The target is a bacterial protein of the glyoxalase/bleomycin resistance/extradiol dioxygenase family, or possibly one domain of it. The site combines parts of two helices with a stretch of loop.

Target sequence: MATRVFINLPVKDLERSMAFFNGLGYSFNPQFTDDRAACMVVNEHIYVMMLVESYFKTFTRKEISNAHQATEVLLALDAASREEVQQTITKATELGGSIYAEPQDHGWMYQHSFADPDGHQWEIVYMDPTNIPNS

The starting design is a 91-residue minibinder: GKVAKKVVKEIKKAAEEIKKSKDEEEKKKAKELVKKAEELEDFEYPERNQRLLLRIAKIVGKQTKKGESYEVLLKAIENAVEIMEYFKKEN

A model of the two together, with the target as the first chain:
């Protein structure tokens, strides 16, 4: 059974991406970070690998998608509170990301989203532990 | 060495901003990180590590100049020291 996930995302400018996610409070694992790739640590089980496009292309025969024009995937990360969701989105826009949708409030779940500088879509989700179905 | 000193210089600048924090744990951690960074500043990092370390120095410097929160600055310098320590251990 797998114990870790490594999500690979193509980026045009690694320094820009590192500055953006470092500004959101994320750190990088030096073992897997170099000139072509940065390993963002979400936690001990969840990693996001940001690869410069020239390096990313070496792992696939398909074209890299244009995340600014088409939804490729939605990456959801939880937050500890509604306030943390709001603060993260505000910070992302200050750092050069953008908002592409209104927040969603379903009572038991509050979610807002941003696109990072390469257009990758991130959802930040607070789930109220007192109302989570089957929790 | 020269590259290490550039990273340590930016770490110290960020730590000076964190000293303004009212959070005593943030200030204490920043002091510890500066001390660790100073212990590394004379190490001659090989060329393969230097480009990433210079990139880190630039990122930390931009975040300090931009006035990022003390929490963001603290996490940034902590990660910078972690990377420096890891690269030293591998050499």
């Amino acid at each position: 059974m797998a114990t870790r996930v490594f999500i690979n995302l193509p980026v045009k400018d690694l320094e820009r991406s590192m500055a953006f996610f470092n500004g959101l409070g994320y750190s990088f694992n030096p073992q897997f970070t170099d000139d072509r790739a940065a390993c963002m640590v979400v936690n001990e089980h969840i990693y996001v690998m940001m690869l410069v496009e020239s390096y990313f292309k070496t792992f696939t025969r398909k074209e890299i998608s244009n995340a600014h024009q088409a939804t490729e995937v939605l990456l959801a990360l939880d937050a500890a509170s509604r306030e943390e969701v709001q603060q993260t989105i505000t910070k992302a826009t200050e750092l050069g990301g953008s908002i592409y949708a209104e927040p969603q409030d379903h009572g038991w779940m509050y979610q807002h989203s941003f696109a990072d500088p390469d257009g990758h879509q991130w959802e930040i989700v607070y789930m109220d532990p007192t109302n989570i179905p089957n929790s | 060495g020269k590259v290490a000193k550039k990273v340590v210089k930016e770490i110290k600048k960020a730590a000076e901003e964190i000293k303004k924090s009212k959070d005593e744990e943030e200030k204490k951690k920043a002091k510890e990180l500066v001390k660790k960074a100073e212990e590394l500043e004379d190490f001659e990092y090989p060329e393969r590590n230097q480009r990433l370390l210079l990139r880190i120095a630039k990122i930390v410097g931009k975040q300090t100049k931009k006035g990022e929160s003390y929490e963001v600055l603290l996490k940034a310098i902590e990660n910078a020291v972690e990377i420096m320590e890891y690269f030293k251990k591998e050499n």

On the target, one helix runs through Leu14 to Leu24, the loop continues from Gly25 to Asp35, and the other helix contributes Lys91, Glu94 and Leu95. All structures and binding outcomes here come from prediction, not experiment. The starting design cannot be placed on the target with confidence.

## Step 1: K66R and E82L

Swapping in K66R and E82L makes the modelled interaction weaker. The first keeps a positive charge on the binder's helix 3, and the second replaces an acid on helix 4 with a hydrophobic side chain. With no reliable pose before or after, contacts cannot explain the decline, and both swaps are dropped.

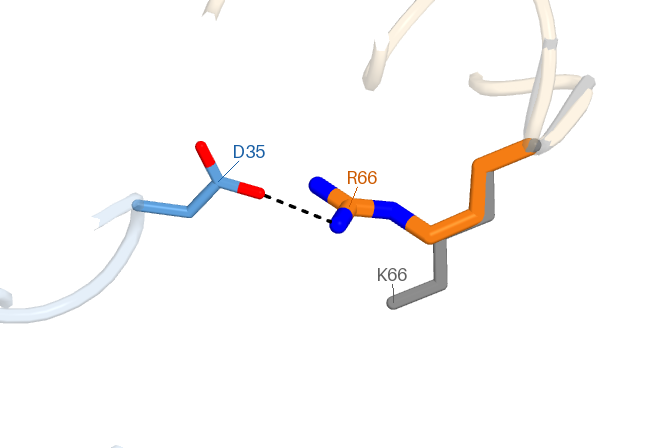
K66R near target Asp35, with the old binder laid onto the new pose; close-ups show the old side chain in gray, the new in orange and target residues in blue. Here and below, any dashes link polar atoms that lie close in one sampled model; the description keeps to bonds found in a majority of the models.

## Step 2: A76S and N79F

Together, A76S and N79F underperform the starting design in silico. They add a hydroxyl and an aromatic ring to helix 4, but the binder's placement stays uncertain, so neither can be tied to an interface effect. The starting sequence stays.

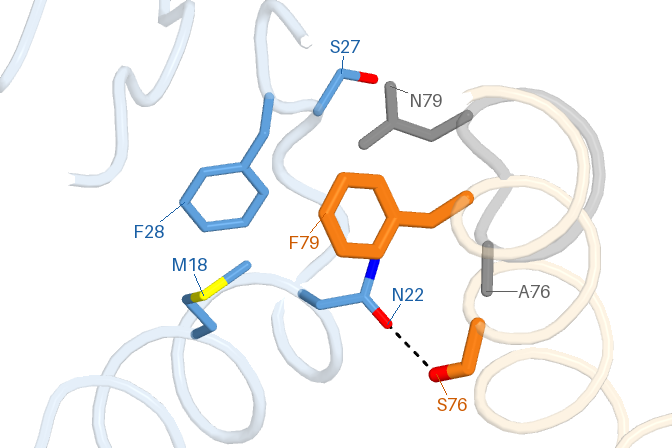
A76S and N79F with target Met18, Asn22, Ser27 and Phe28.

## Step 3: E68Q

E68Q is predicted to be helpful and gives the new best design so far. The binder now has a credible pose, in which Gln68, on a loop, just grazes target Leu95. So faint a contact hardly explains the gain. Removing a negative charge may suit a part of the target that includes Glu94.

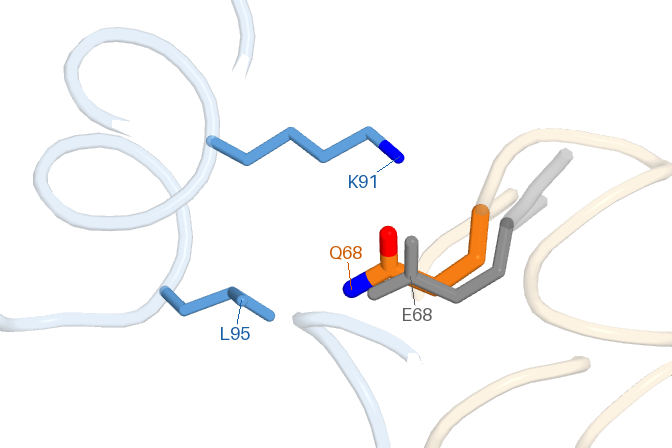
E68Q with target Lys91 and Leu95.

## Step 4: R51L and A76N

The pair R51L and A76N is predicted to be very damaging. Arg51, on helix 3, rests against target Asp35 and forms a salt bridge that leucine cannot make. Ala76 only brushes target Asn22, and asparagine needs more room. Either change could be why the pose becomes unreliable, and neither is kept.

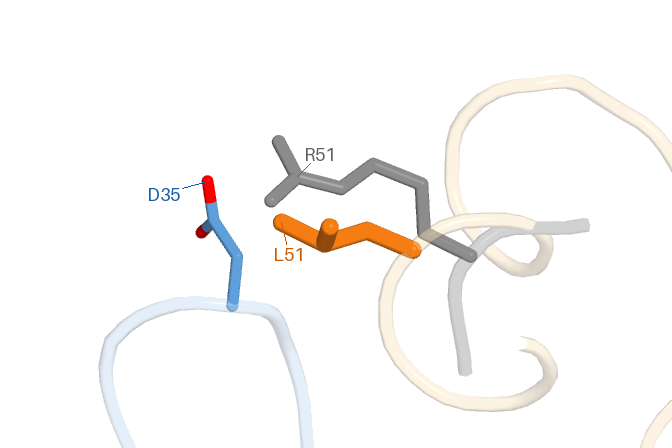
R51L beside target Asp35.

## Step 5: R55Y

With R55Y, the modelled interaction gets much weaker. Arg55, on helix 3, lies against target Glu15 and Met18 and hydrogen-bonds to the backbone of Asp34. The tyrosine variant has no dependable pose, which suggests that a flexible cation fits this acidic neighbourhood better than a stiff, neutral ring. Arginine stays.

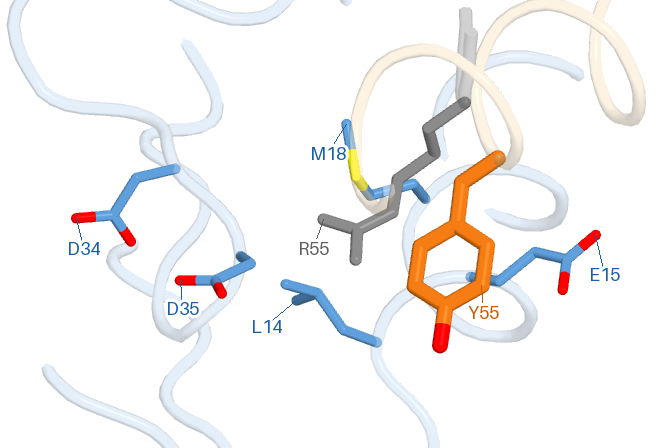
R55Y among target Leu14, Glu15, Met18, Asp34 and Asp35.

## Step 6: I56Y

I56Y underperforms the best design so far in silico. On helix 3, Ile56 scarcely reaches target Met18, whereas tyrosine packs against it. Binder Lys75 and Asn79 also gain hydrogen bonds to target Ser27, and Asn79 bonds to the backbone of target Tyr26. These additions do not explain the result, but they show that extra contact need not mean a better design. The swap is discarded.

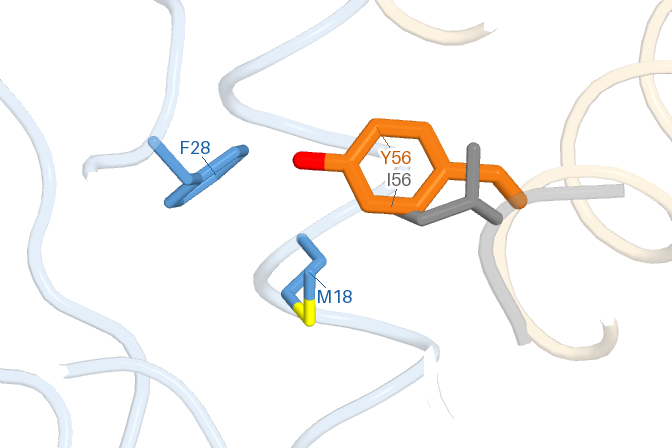
I56Y with target Met18 and Phe28.

## Step 7: L52K

L52K is predicted to be very harmful. Leu52, on helix 3, sits against target Thr33, and with lysine there the binder loses its well-defined placement. Nearby target Asp34 and Asp35 might seem to invite a positive charge, but this position probably needs leucine's compact, nonpolar surface. Leucine is retained.

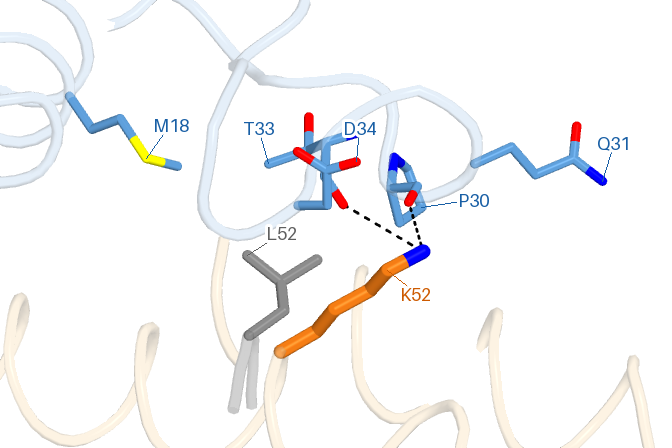
L52K with target Met18, Pro30, Gln31, Thr33 and Asp34.

## Step 8: E26L, V72I and F87K

Combining E26L, V72I and F87K makes the modelled interaction much stronger, and all three are carried forward.

Binder position 26, on helix 2, has no consistent target contact in either form. On helix 4, Ile72 lies against target Gly23 just as valine does. The clearest change is further along that helix: Phe87 packs against target Pro30, while Lys87 hydrogen-bonds to the backbone of Pro30 and Thr33. An amine is a natural partner for a loop's exposed carbonyls. Binder Leu52 also gains contact with target Asp34, and Arg55 with target Leu14. Lys87 is a plausible contributor, though this step cannot separate the swaps.

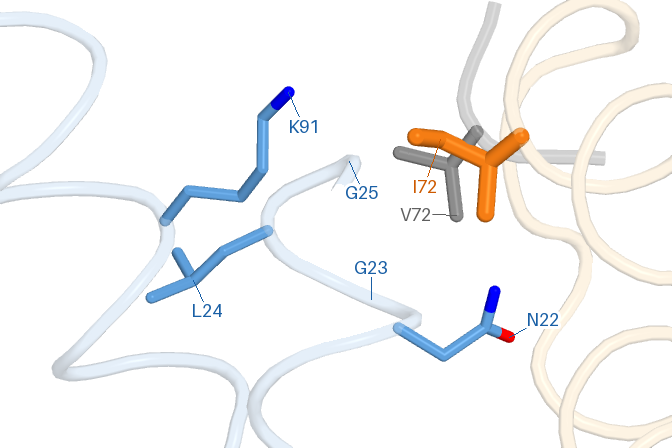
V72I with target Asn22, Gly23, Leu24, Gly25 and Lys91.

## Step 9: K87Y

On its own, K87Y underperforms the best design so far by a wide margin in silico. Tyrosine keeps a hydrogen bond to the backbone of target Thr33 but loses the one to Pro30. Binder Leu52 lets go of target Asp34, and Arg55 loses both its contact with Leu14 and its bond to the Asp35 backbone. Lysine, which stays, seems to hold the loop in a way that also seats helix 3.

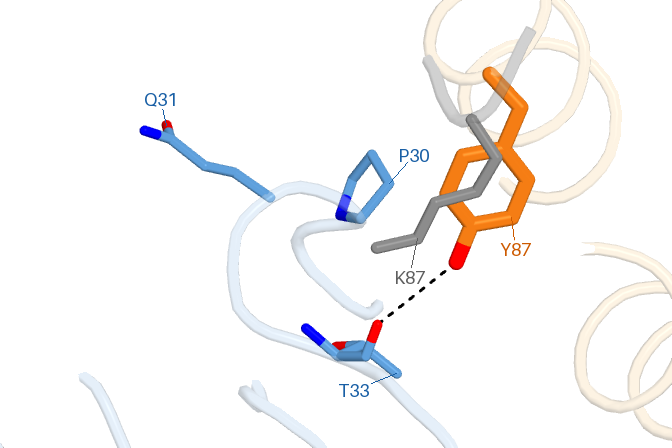
K87Y with target Pro30, Gln31 and Thr33.

## Step 10: A76G

A76G is predicted to be highly damaging and is not kept. Ala76 makes only glancing contact with target Asn22, yet removing its methyl group leaves no trustworthy pose. Glycine favors helices much less than alanine does, so the cost may lie in the stability of helix 4 or in its local packing.

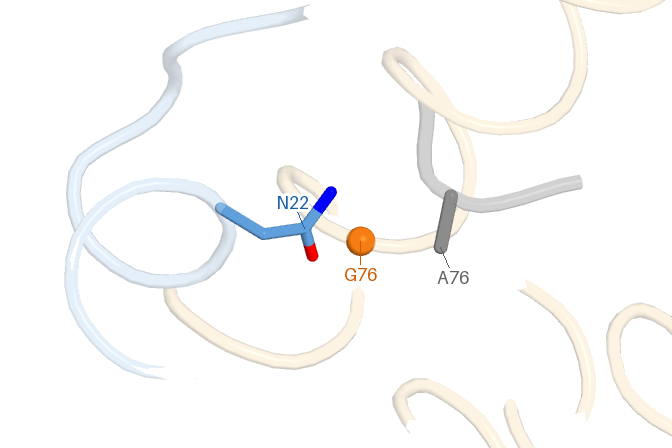
A76G beside target Asn22.

## Step 11: I59V and K75R

I59V with K75R is predicted to be advantageous, and the pair joins the best design so far. On helix 3, Val59 keeps isoleucine's contacts with target Met18 and Ala19 and adds Asn22, which binder Gln63 now packs against too. The smaller side chain may let the helices sit closer. On helix 4, Arg75 rests on target Gly25 as lysine does and adds a hydrogen bond to its backbone. Either swap could account for the gain.

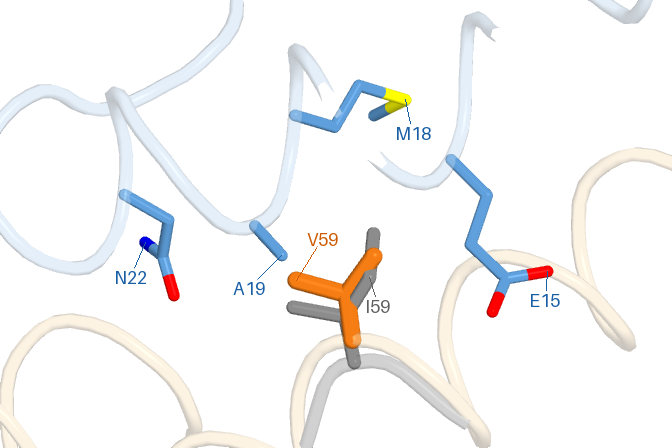
I59V with target Glu15, Met18, Ala19 and Asn22.

## Step 12: K66P

The modelled interaction gets weaker with K66P. Lys66 lies against target Leu95, presumably through its hydrocarbon stem, while proline makes no lasting target contact and may distort helix 3. A new contact between binder Val59 and target Glu15 evidently does not compensate, so lysine stays.

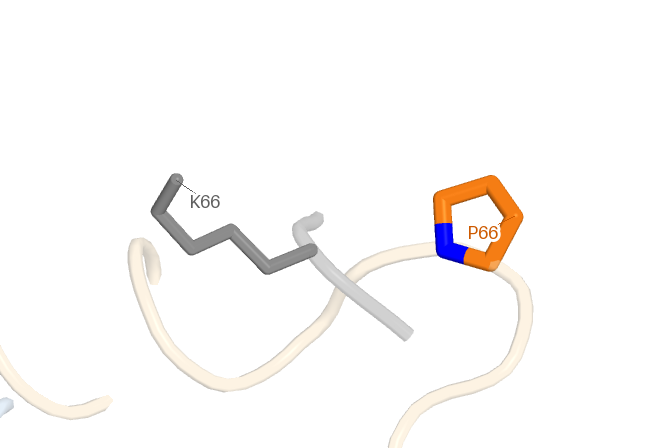
K66P, with the old binder laid onto the new pose and no target residue close enough to draw.

## Step 13: R55K and R75K

The design with R55K and R75K outperforms the best design so far in silico and takes its place. Lys55 still packs against target Leu14 and Glu15 but gives up arginine's contacts with Met18 and Asp35, including the backbone hydrogen bond. Lys75, the starting residue restored, keeps the bond to the backbone of target Gly25 without the packing. Binder Ile72 also loses its packing against target Gly23.

These losses leave the improvement unexplained. Both positions do stay positively charged, and the bond to Gly25 turns out not to require arginine.

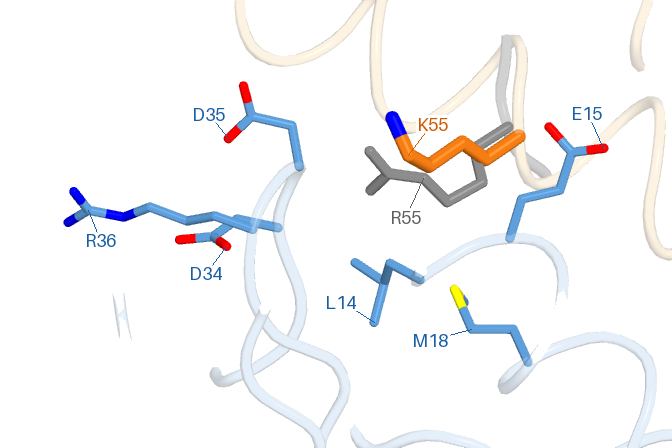
R55K with target Leu14, Glu15, Met18, Asp34, Asp35 and Arg36.

## Step 14: K55L, A76V and I83K

Taken together, K55L, A76V and I83K are predicted to be severely harmful, and all are dropped. Leu55 removes the charge beside target Glu15, Val76 adds a branched side chain near Asn22, and Lys83 puts a charge where isoleucine packs against target Pro30. The pose becomes uncertain, and any of the three could be responsible.

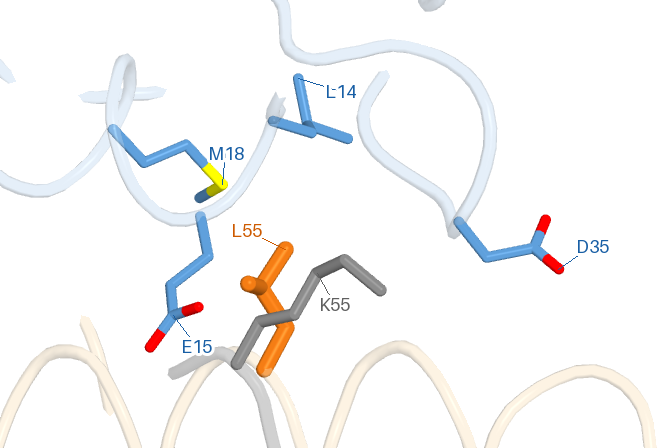
K55L with target Leu14, Glu15, Met18 and Asp35.

## Step 15: A76R and E82N

A76R plus E82N makes the modelled interaction weaker. Arg76 reaches much further than alanine, packing against target Ala19 and Asn22 and bonding to the Ala19 backbone. Position 82 only skims target Pro30 either way.

Binder Lys55 gains a salt bridge with Glu15 and contact with Asp35, and Ile56 settles against Met18. However, binder Gln63 loses its hydrogen bonds to Ala19 and Asn22, and Val59 loses contact with Asn22. Arginine may be displacing better partners, though E82N could also contribute. Neither is kept.

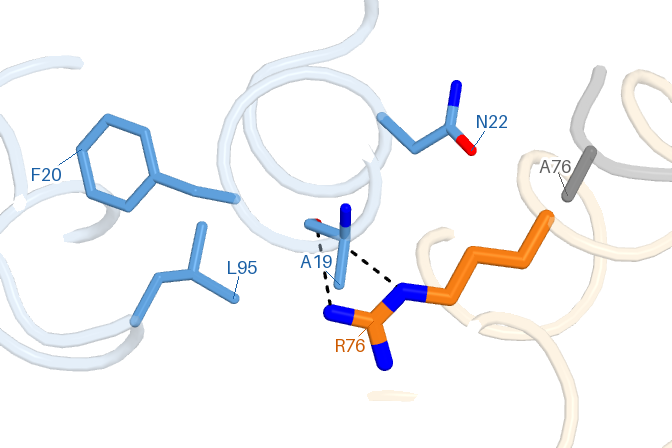
A76R with target Ala19, Phe20, Asn22 and Leu95.

## Step 16: N79Q

N79Q is predicted to be very damaging. On helix 4, both amides pack against target Ser27 and Phe28 and hydrogen-bond to the Phe28 backbone. Elsewhere, binder Leu52 and Lys55 gain contact with Asp35 and Ile56 with Met18, while Gln63 stops packing against Asn22. The contacts do not account for so large a loss, although the extra methylene might nudge the binder out of register. Asparagine stays.

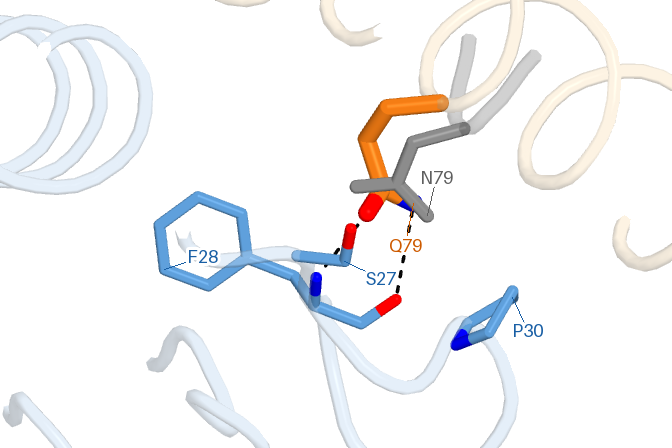
N79Q with target Ser27, Phe28 and Pro30.

## Step 17: L52F, Q63K and K75P

With L52F, Q63K and K75P, the design underperforms badly in silico and is set aside. Phe52 brings a bulky ring to where leucine meets target Thr33 and Asp34. Lys63 replaces the amide that bonds to Ala19 and Asn22. Pro75 cannot donate a hydrogen bond to Gly25 and may kink helix 4. No convincing pose remains to help apportion the blame.

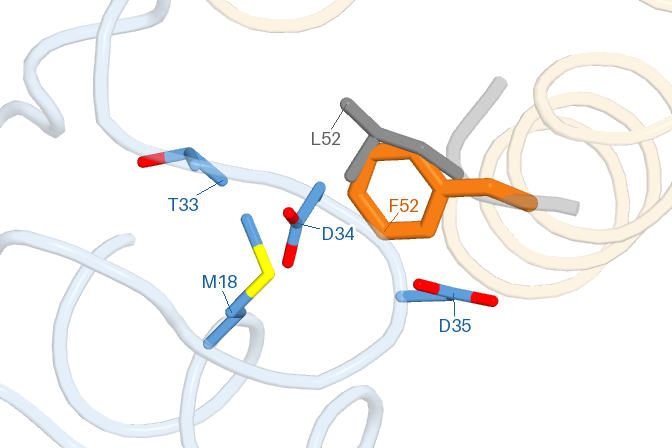
L52F with target Met18, Thr33, Asp34 and Asp35.

## Step 18: I56M, Q68Y and Y86F

The modelled interaction gets far weaker with I56M, Q68Y and Y86F. Met56 packs more fully against target Met18, Tyr68 trades light touches on Gly23, Lys91 and Leu95 for firmer contact with Leu95, and Phe86 keeps tyrosine's packing against Pro30 and Gln31.

Binder Lys55 and Ile72 gain contact with target Asp35 and Gly23, respectively. But Lys58 loses its salt bridge with Glu15, Gln63 its packing against Asn22, and Lys75 switches its hydrogen bond from Gly25 to Ser27. The added packing may come at the expense of useful polar contacts. None of the swaps is kept.

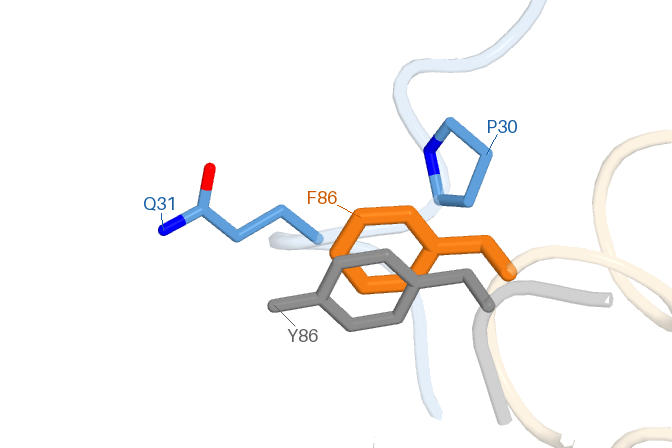
Y86F with target Pro30 and Gln31.

## Step 19: V59L and I72D

V59L and I72D together are predicted to be highly harmful and are rejected. Leu59 keeps contact with target Met18 and Ala19 but loses Asn22, and binder Gln63 loses its bond to the Ala19 backbone. Asp72 forms a salt bridge with target Lys91 in place of isoleucine's light contacts from Asn22 to Gly25. The new charge pair apparently cannot offset the poorer fit along the target helix.

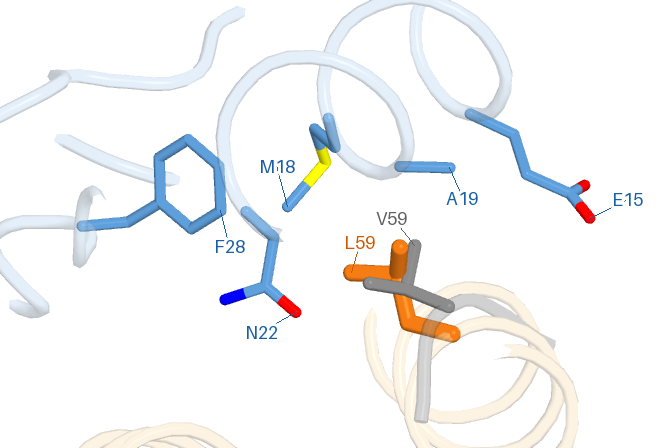
V59L with target Glu15, Met18, Ala19, Asn22 and Phe28.

## What this target wants

The best design overall comes from step 13 and carries E26L, R55K, I59V, E68Q, V72I and F87K. It far outperforms the start in silico, and its interface is predicted with confidence.

Final sequence: GKVAKKVVKEIKKAAEEIKKSKDEELKKKAKELVKKAEELEDFEYPERNQRLLLKIAKVVGKQTKKGQSYEILLKAIENAVEIMEYKKKEN

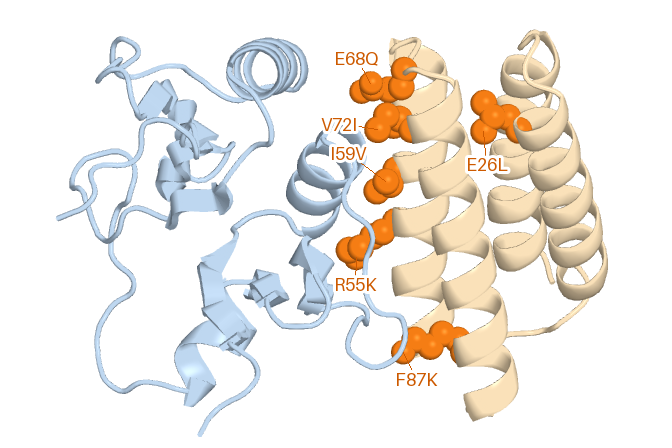
The final complex, with the target in pale blue, the binder in pale orange and side chains that differ from the start as orange spheres.

Along binder helix 3, the predictions favor flexible cations facing the target's acids: Arg51 at Asp35, and Lys55 and Lys58 at Glu15. They favor modest aliphatic side chains among them, with Leu52 against Thr33 and Asp34, and Val59 against Met18, Ala19 and Asn22. Gln63 supplies an amide for Ala19 and Asn22, Lys66 rests on Leu95, and the binder loop does better with glutamine than glutamate at 68.

Along helix 4, they favor hydrogen bonds to the target loop's backbone: Lys75 to Gly25, a short amide at Asn79 to Phe28, and Lys87 to Pro30 and Thr33. Ile83 and Tyr86 provide packing around Pro30. Ala76 is best left alone, since every variant that changes it fares worse, although only glycine is tested singly.

The clearest things to avoid, from single swaps, are tyrosine at 55, 56 or 87, lysine at 52, proline at 66, glycine at 76 and glutamine at 79. Evidence from combined swaps is less certain, but several poorer designs gain contacts while loosening Gln63's hold on Ala19 or Asn22. The predictions favor preserving that fit and the loop hydrogen bonds over simply adding contact.